# Side-chain recognition between a nanobody and an actinomycete sterol-binding protein

A site that mixes hydrophobic groups with charges of both signs poses an awkward problem: a binder must cover the nonpolar surface while accommodating polar neighbours that would otherwise be solvated by water. The target here, a sterol-binding protein from Actinomycetes, presented such a site.

Target sequence: MTSTHEFFDDLARRGHDPLLGRVTADVRFDLVGSGETEHILVRIDHGDITVSAEDAPAQCVVSGDRALLDAIVDGGTSIMTALLRGELAVDGDPELLVLTQRLFPGRVAGSRSEQAARERRSP

Starting nanobody sequence: QVQLVESGGGLVQAGGSLRLSCAASGSTFIPYRMGWYRQAPGKQRDFLAVINNVGKTEYADSVKGRFTISRDNAKNTAYLQMNSLKVEDTAVYYCAAARLFSDEFNYWGQGTQVTVSS

Backbone model:
Amino acid sequence: MTSTHEFFDDLARRGHDPLLGRVTADVRFDLVGSGETEHILVRIDHGDITVSAEDAPAQCVVSGDRALLDAIVDGGTSIMTALLRGELAVDGDPELLVLTQRLFPGRVAGSRSEQAARERRSP
Amino acid sequence: QVQLVESGGGLVQAGGSLRLSCAASGSTFIPYRMGWYRQAPGKQRDFLAVINNVGKTEYADSVKGRFTISRDNAKNTAYLQMNSLKVEDTAVYYCAAARLFSDEFNYWGQGTQVTVSS
Repeated sequence: MTSTHEFFDDLARRGHDPLLGRVTADVRFDLVGSGETEHILVRIDHGDITVSAEDAPAQCVVSGDRALLDAIVDGGTSIMTALLRGELAVDGDPELLVLTQRLFPGRVAGSRSEQAARERRSP
Repeated sequence: QVQLVESGGGLVQAGGSLRLSCAASGSTFIPYRMGWYRQAPGKQRDFLAVINNVGKTEYADSVKGRFTISRDNAKNTAYLQMNSLKVEDTAVYYCAAARLFSDEFNYWGQGTQVTVSS
């Protein structure tokens, strides 16, 4: 079980975020690696969150390496940092990605600057 | 964390129908994939059907067309409708749950006996 899988399983179990109560968004994450691309679809409907493992169309499609997504969900880097560095590809409406960024932990304080791009997990 | 209890098993004549229920407790099963398996005496546990968190289903070829898996998220309950039952369907039937991205079912019920008489 990868950190990314644990994160999205936990998100699916959370099911709702009241701070996203005015948000309707449809974002698919494509995890690229040595094998087949893995697709994770996140739908937000007025704060109700649904996660599924589908390659269905989405208004915003975000593509990146599996290791990068692990670093993001672990707080070693952020979606916006990865996007600015060209490490994530975005197809469709990027405003939806910004809106869903709130679901992620953001950068964890205490990451070393020399290793800031990658932090697997902090105890 | 999630606990599963099967019910609805019993004795039924061949050609009959039976509906099994799987009640989840301890937490909501809404984000889980739910499955049904069976095990006849002396045999390995066989996959029957699975339904994911958004309602997509898959069936073993041996039961396709006769069995239907469903879920009622409001009641935290999954179902297996079994029609056109045969004597070879006699087994202990198990409900199972898996996290969405897990390859394995990690939560199992204790099973309910289904006996099909000729």

On the target, a helix bearing H5, F8, D9, A12 and R13 lay beside strand residues I40, V51 and S52, with A53 and E54 in the adjoining loop. Residues are numbered sequentially along each chain, without an antibody numbering scheme. Every change was made to the nanobody, starting from the current lead, the best design up to that point. All structures and differences in binding were computed, and none was measured.

Round 1. S102A: no appreciable change in predicted binding. Serine 102, in CDR3, only grazed the target's M1, and alanine made similarly marginal contact with M1 and D9. The hydroxyl group therefore appeared to contribute little. The starting design remained the current lead.

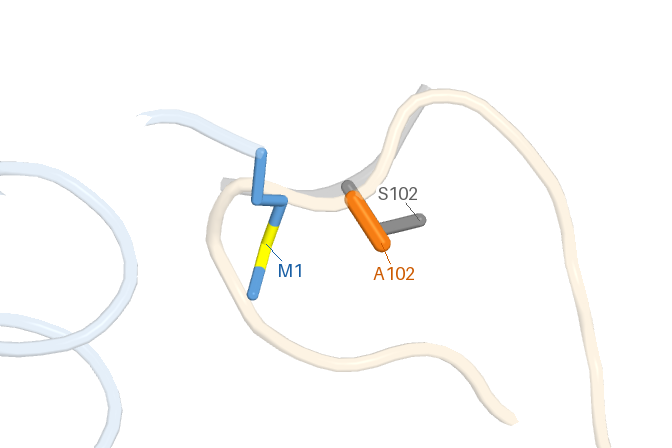
S102A beside target M1, with the old side chain in gray, the new one in orange and the target in blue. Each close-up shows one of several predicted models, with close polar atoms joined by dashes; the description keeps to bonds found in a majority of the models.

Round 2. Relative to the current lead, R99K was predicted to bind about the same. The CDR3 arginine sat close to the target's R13, bringing like charges together. Lysine added packing against target D9 but kept a positive charge near R13, so any repulsion presumably persisted. Arginine was retained.

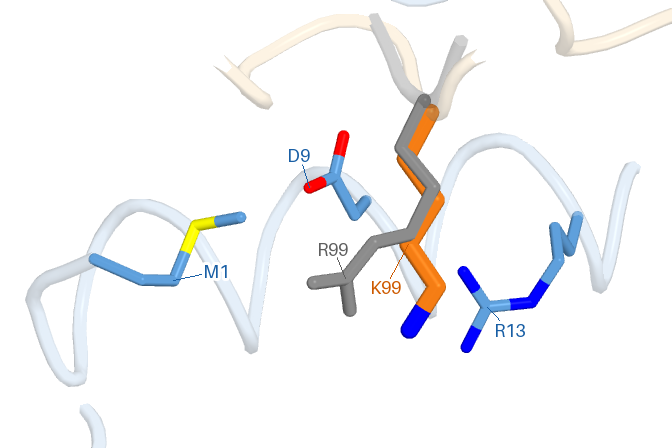
R99K with target residues M1, D9 and R13.

Round 3. The L100F/F101T variant bound the target worse in the prediction. In the current lead, both CDR3 residues made backbone hydrogen bonds to target D9. L100 rested against target V51, while F101 lay among H5, F8, D9, I40, V51 and A53, bridging helix and strands. The variant could not be placed reliably and was dropped. Replacing a broad ring with a small polar group plausibly cost packing, although the larger residue at 100 may also have mattered.

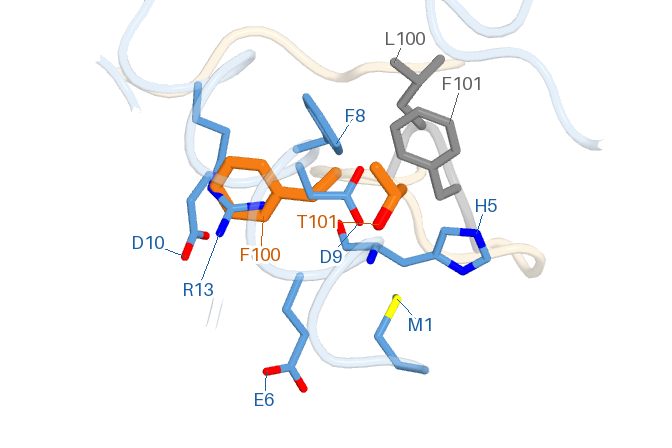
L100F and F101T laid onto the earlier design's pose, with target residues including H5, F8, D9 and R13.

Round 4. L100Y: a far worse binder, as modelled. Leucine had offered a compact aliphatic surface to the target's V51 while its backbone engaged D9. With tyrosine, no dependable binding geometry emerged. A longer, rigid side chain with a polar tip may have been unable to fit without displacing that backbone.

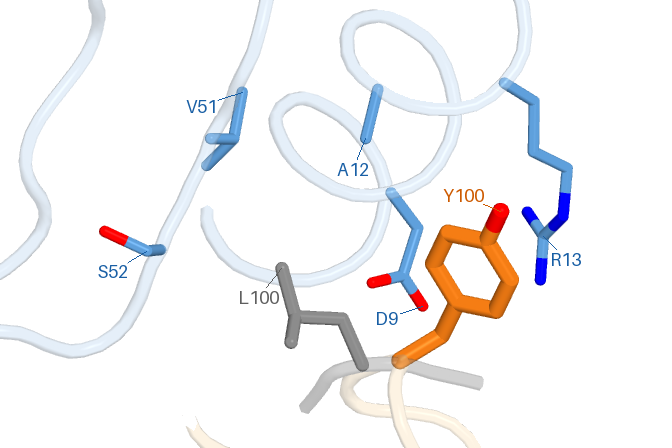
L100Y among target residues D9, A12, R13, V51 and S52.

Round 5. Compared with the current lead, F101I was expected to bind far worse. Isoleucine preserved hydrophobic character, yet the complex became too uncertain for contacts to be assigned. Hydrophobicity alone thus seemed insufficient: a shorter, β-branched side chain probably could not reproduce the flat face that phenylalanine extended between the target's H5 and F8 on the helix and I40 and V51 on the strands.

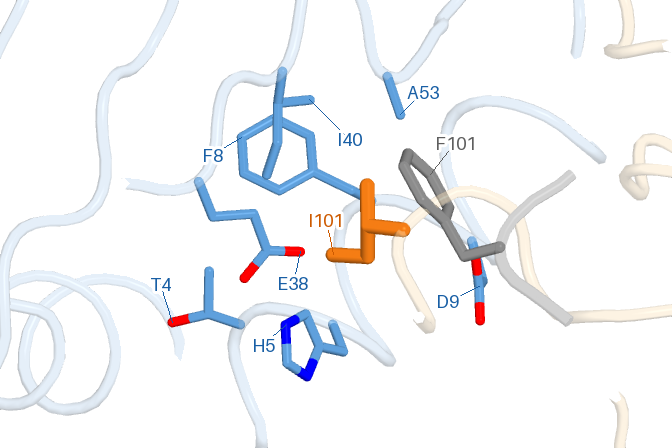
F101I with target residues including H5, F8, D9, I40 and A53.

Round 6. The L100R variant was computed to bind the target far worse. The target's acidic D9 might have looked like a partner for arginine, but leucine had bonded to it through the backbone and made its packing contact with V51. The variant had no well-defined position on the target. A charged group was probably a poor match for that nonpolar contact, and the starting design stayed in place.

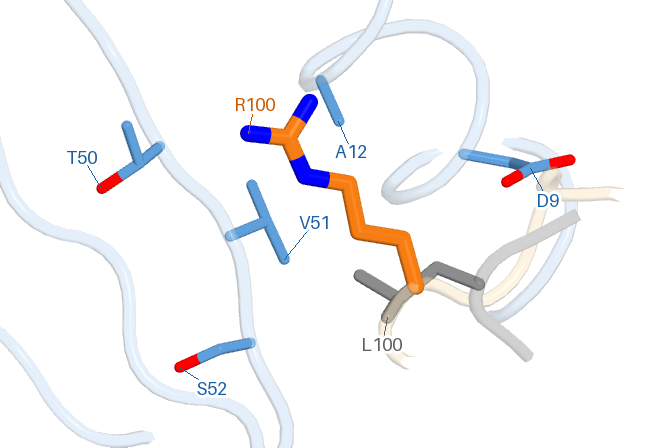
L100R near target residues D9, A12, T50, V51 and S52.

Round 7. P31A: a far better predicted binder. In CDR1, alanine packed against the target's A12 and R13 just as proline had, and the differences appeared elsewhere. The nanobody's T28 gained packing against R13 and a hydrogen bond to its backbone, while V54 in CDR2 lost contact with target S52. Removing the proline ring may have freed CDR1 to settle against the end of the helix. This variant became the current lead.

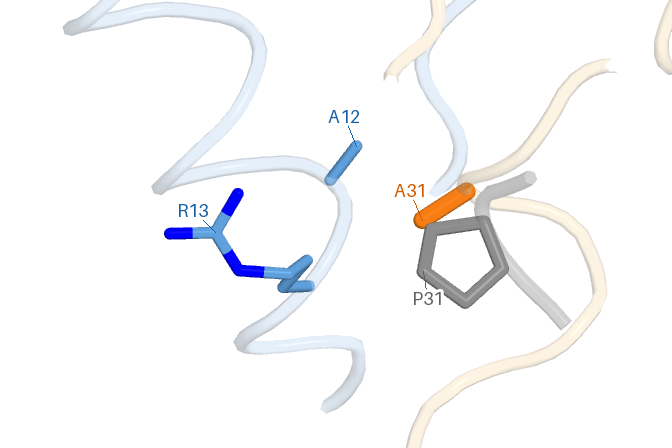
P31A beside target residues A12 and R13.

Round 8. Relative to the current lead, Y32K with N53Y was predicted to bind far worse. Y32 in CDR1 had lain against the target's R13, and N53 in CDR2 had hydrogen-bonded to the backbone of target V51. No trustworthy arrangement was found for the variant. Lysine could have repelled R13, and tyrosine could have been too long to replace the amide's bond, but the two effects were not separable.

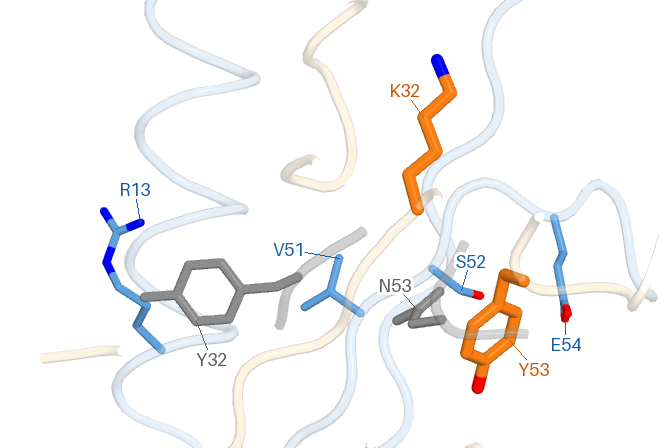
Y32K and N53Y with target residues R13, V51, S52 and E54.

Round 9. The L100Y/F101L variant bound the target far worse in the model. Both CDR3 residues that had covered the target's V51 and bonded to D9 were replaced, and their new contacts could not be established. L100Y had already been unfavourable alone, and exchanging the order of aliphatic and aromatic side chains offered no rescue, suggesting that each shape had its own place.

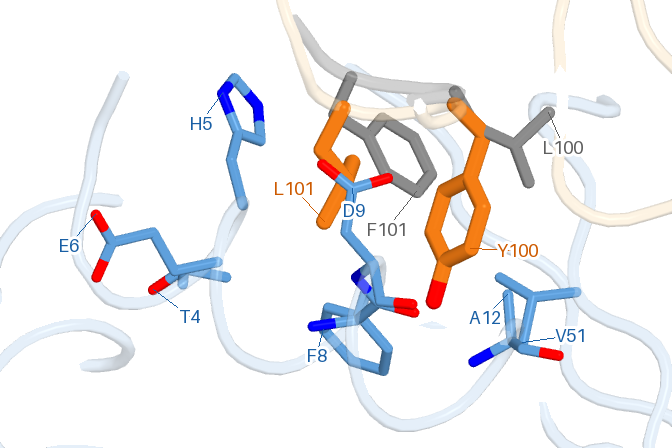
L100Y and F101L laid onto the earlier design's pose, with target residues including H5, F8, D9 and V51.

Round 10. N53P with L100R: a far worse binder by prediction. Proline removed the amide side chain from a position that had bonded to the target's V51 backbone, and it may also have constrained CDR2. Arginine again replaced the leucine that packed against V51. The variant's placement was unresolved, and since L100R had been damaging alone, the result said little about proline.

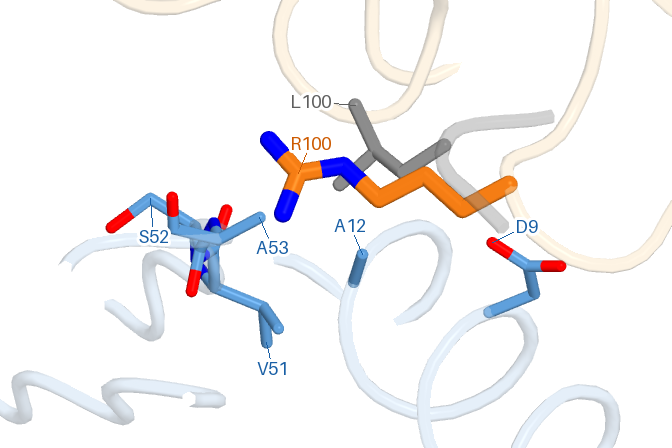
L100R laid onto the earlier design's pose, with target residues D9, A12, V51, S52 and A53.

Round 11. Against the current lead, N53P with R99S was expected to bind far worse. In that lead, R99 packed against the target's D9 while remaining near R13. Serine removed the like charge, but the variant yielded no credible complex. Loss of the bond between N53 and target V51 was a plausible cause, although a cost from serine could not be excluded.

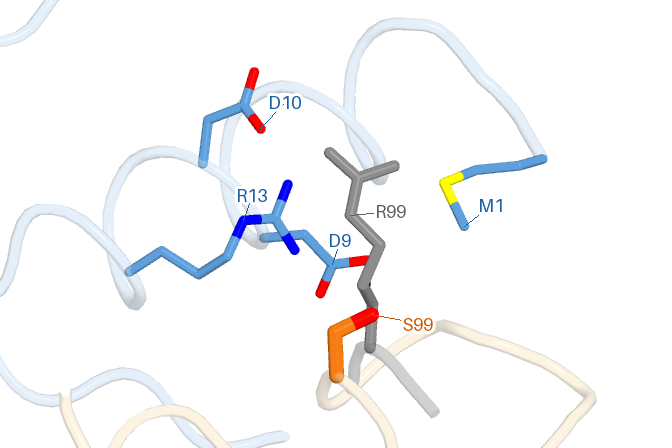
R99S with target residues M1, D9, D10 and R13.

Round 12. The Y32F/L100S variant was modelled as binding the target far worse, with no reliable orientation. Phenylalanine kept the ring that had met the target's R13 and gave up only a hydroxyl, whereas serine removed most of the nonpolar surface that had met V51. Chemistry made L100S the likelier cause, but neither change was tested alone.

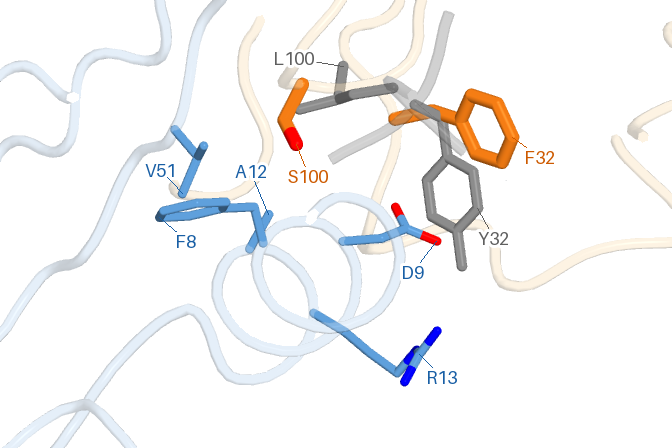
Y32F and L100S with target residues F8, D9, A12, R13 and V51.

Round 13. V54I with L100F: a far worse computed binder. V54 had packed against the target's E54 in the current lead, and L100 against V51. Both replacements were hydrophobic but larger, and their contacts remained undetermined. Crowding was a reasonable inference, consistent with the other aromatic substitutions at 100, though it could not be assigned to either position.

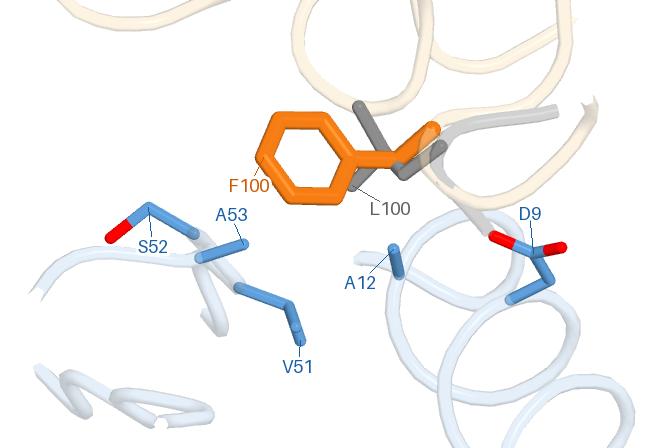
L100F near target residues D9, A12, V51, S52 and A53.

Round 14. Relative to the current lead, S102L was predicted to bind worse. Serine had only brushed the target's M1 and D9, whereas leucine packed against M1. The added contact did not explain the decline, and it showed that touching more of the target need not improve a design. Serine was kept.

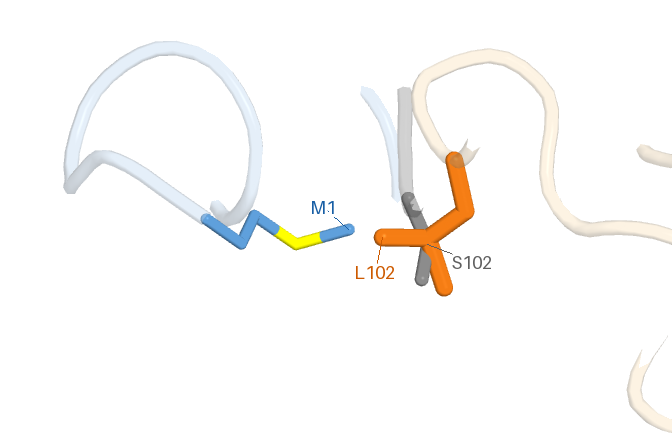
S102L beside target residue M1.

Round 15. The I30L/R99A variant bound the target better in the prediction. Position 30, in CDR1, made no persistent target contact as either isoleucine or leucine. Alanine at 99 kept the packing against target D9 while removing the positive charge beside R13. Relief of repulsion was the more direct explanation, although an effect of I30L on loop shape remained possible. Both changes joined P31A in the current lead.

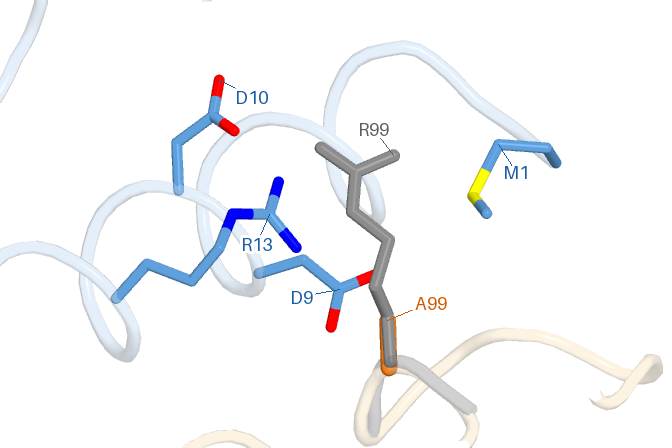
R99A with target residues M1, D9, D10 and R13.

Round 16. T28N with E104R: essentially no change in modelled binding. Like threonine, asparagine at 28 packed against the target's R13, but its hydrogen bond went to the backbone of A12 in place of R13, apparently an even exchange. Position 104, in CDR3, had no lasting target contact with either charge. Neither change was adopted.

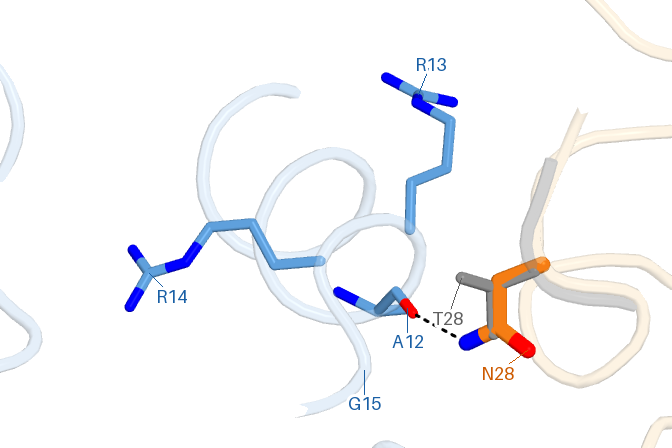
T28N beside target residues A12, R13, R14 and G15.

Round 17. Compared with the current lead, A31I with V54F was expected to bind far worse. Alanine had fitted against the target's A12 and R13, and valine against E54. Both changes added bulk at existing contacts, and the variant could not be positioned with confidence. Either side chain might have held its loop away from the target.

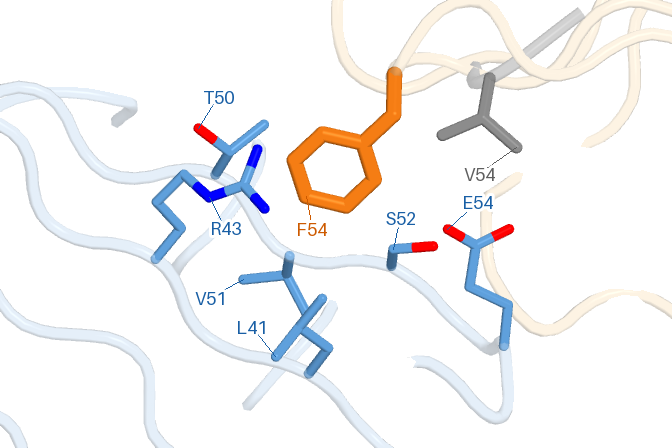
V54F with target residues including R43, V51, S52 and E54.

Round 18. The A31Y variant was computed to bind the target far worse. A large phenolic side chain replaced the methyl group that had rested on the target's A12 and R13, and no convincing complex resulted. Together with the preference for alanine over proline and the result with A31I/V54F, this suggested little spare room against the helix. Alanine was retained.

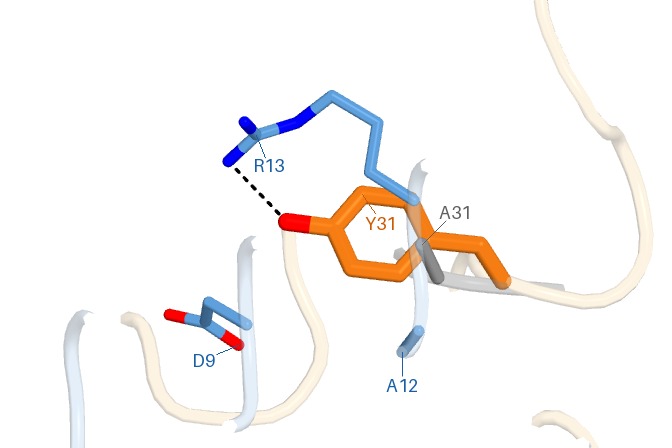
A31Y with target residues D9, A12 and R13.

The best design overall came from round 15 and carried I30L, P31A and R99A. It was predicted to bind far better than the starting nanobody, and its interface was modelled with confidence.

Final nanobody sequence: QVQLVESGGGLVQAGGSLRLSCAASGSTFLAYRMGWYRQAPGKQRDFLAVINNVGKTEYADSVKGRFTISRDNAKNTAYLQMNSLKVEDTAVYYCAAAALFSDEFNYWGQGTQVTVSS

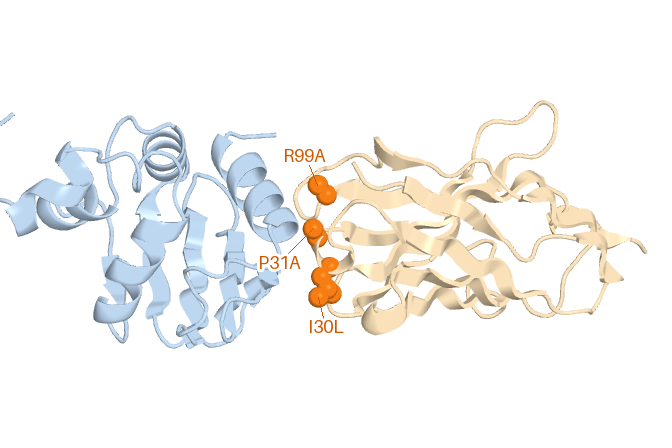
The whole final complex, with the target in pale blue, the nanobody in pale orange and the side chains that differ from the start as orange spheres.

The predictions favoured a binder with leucine at 100 against the target's V51 and phenylalanine at 101 spanning helix and strands, both with backbone hydrogen bonds to D9. At the end of the helix, they favoured a small alanine at 31, accompanied by an aromatic Y32 against target R13 and a short hydrogen-bonding residue, threonine or asparagine, at 28. Uncharged alanine appeared to suit position 99, although it was tested only alongside I30L. In CDR2, N53 bonded to the target's V51 backbone and V54 packed against E54, but neither was varied alone. Taken together, the predictions argued against replacing L100 or F101, adding bulk at 31 or 102 and, more tentatively, placing positive charge beside the target's R13.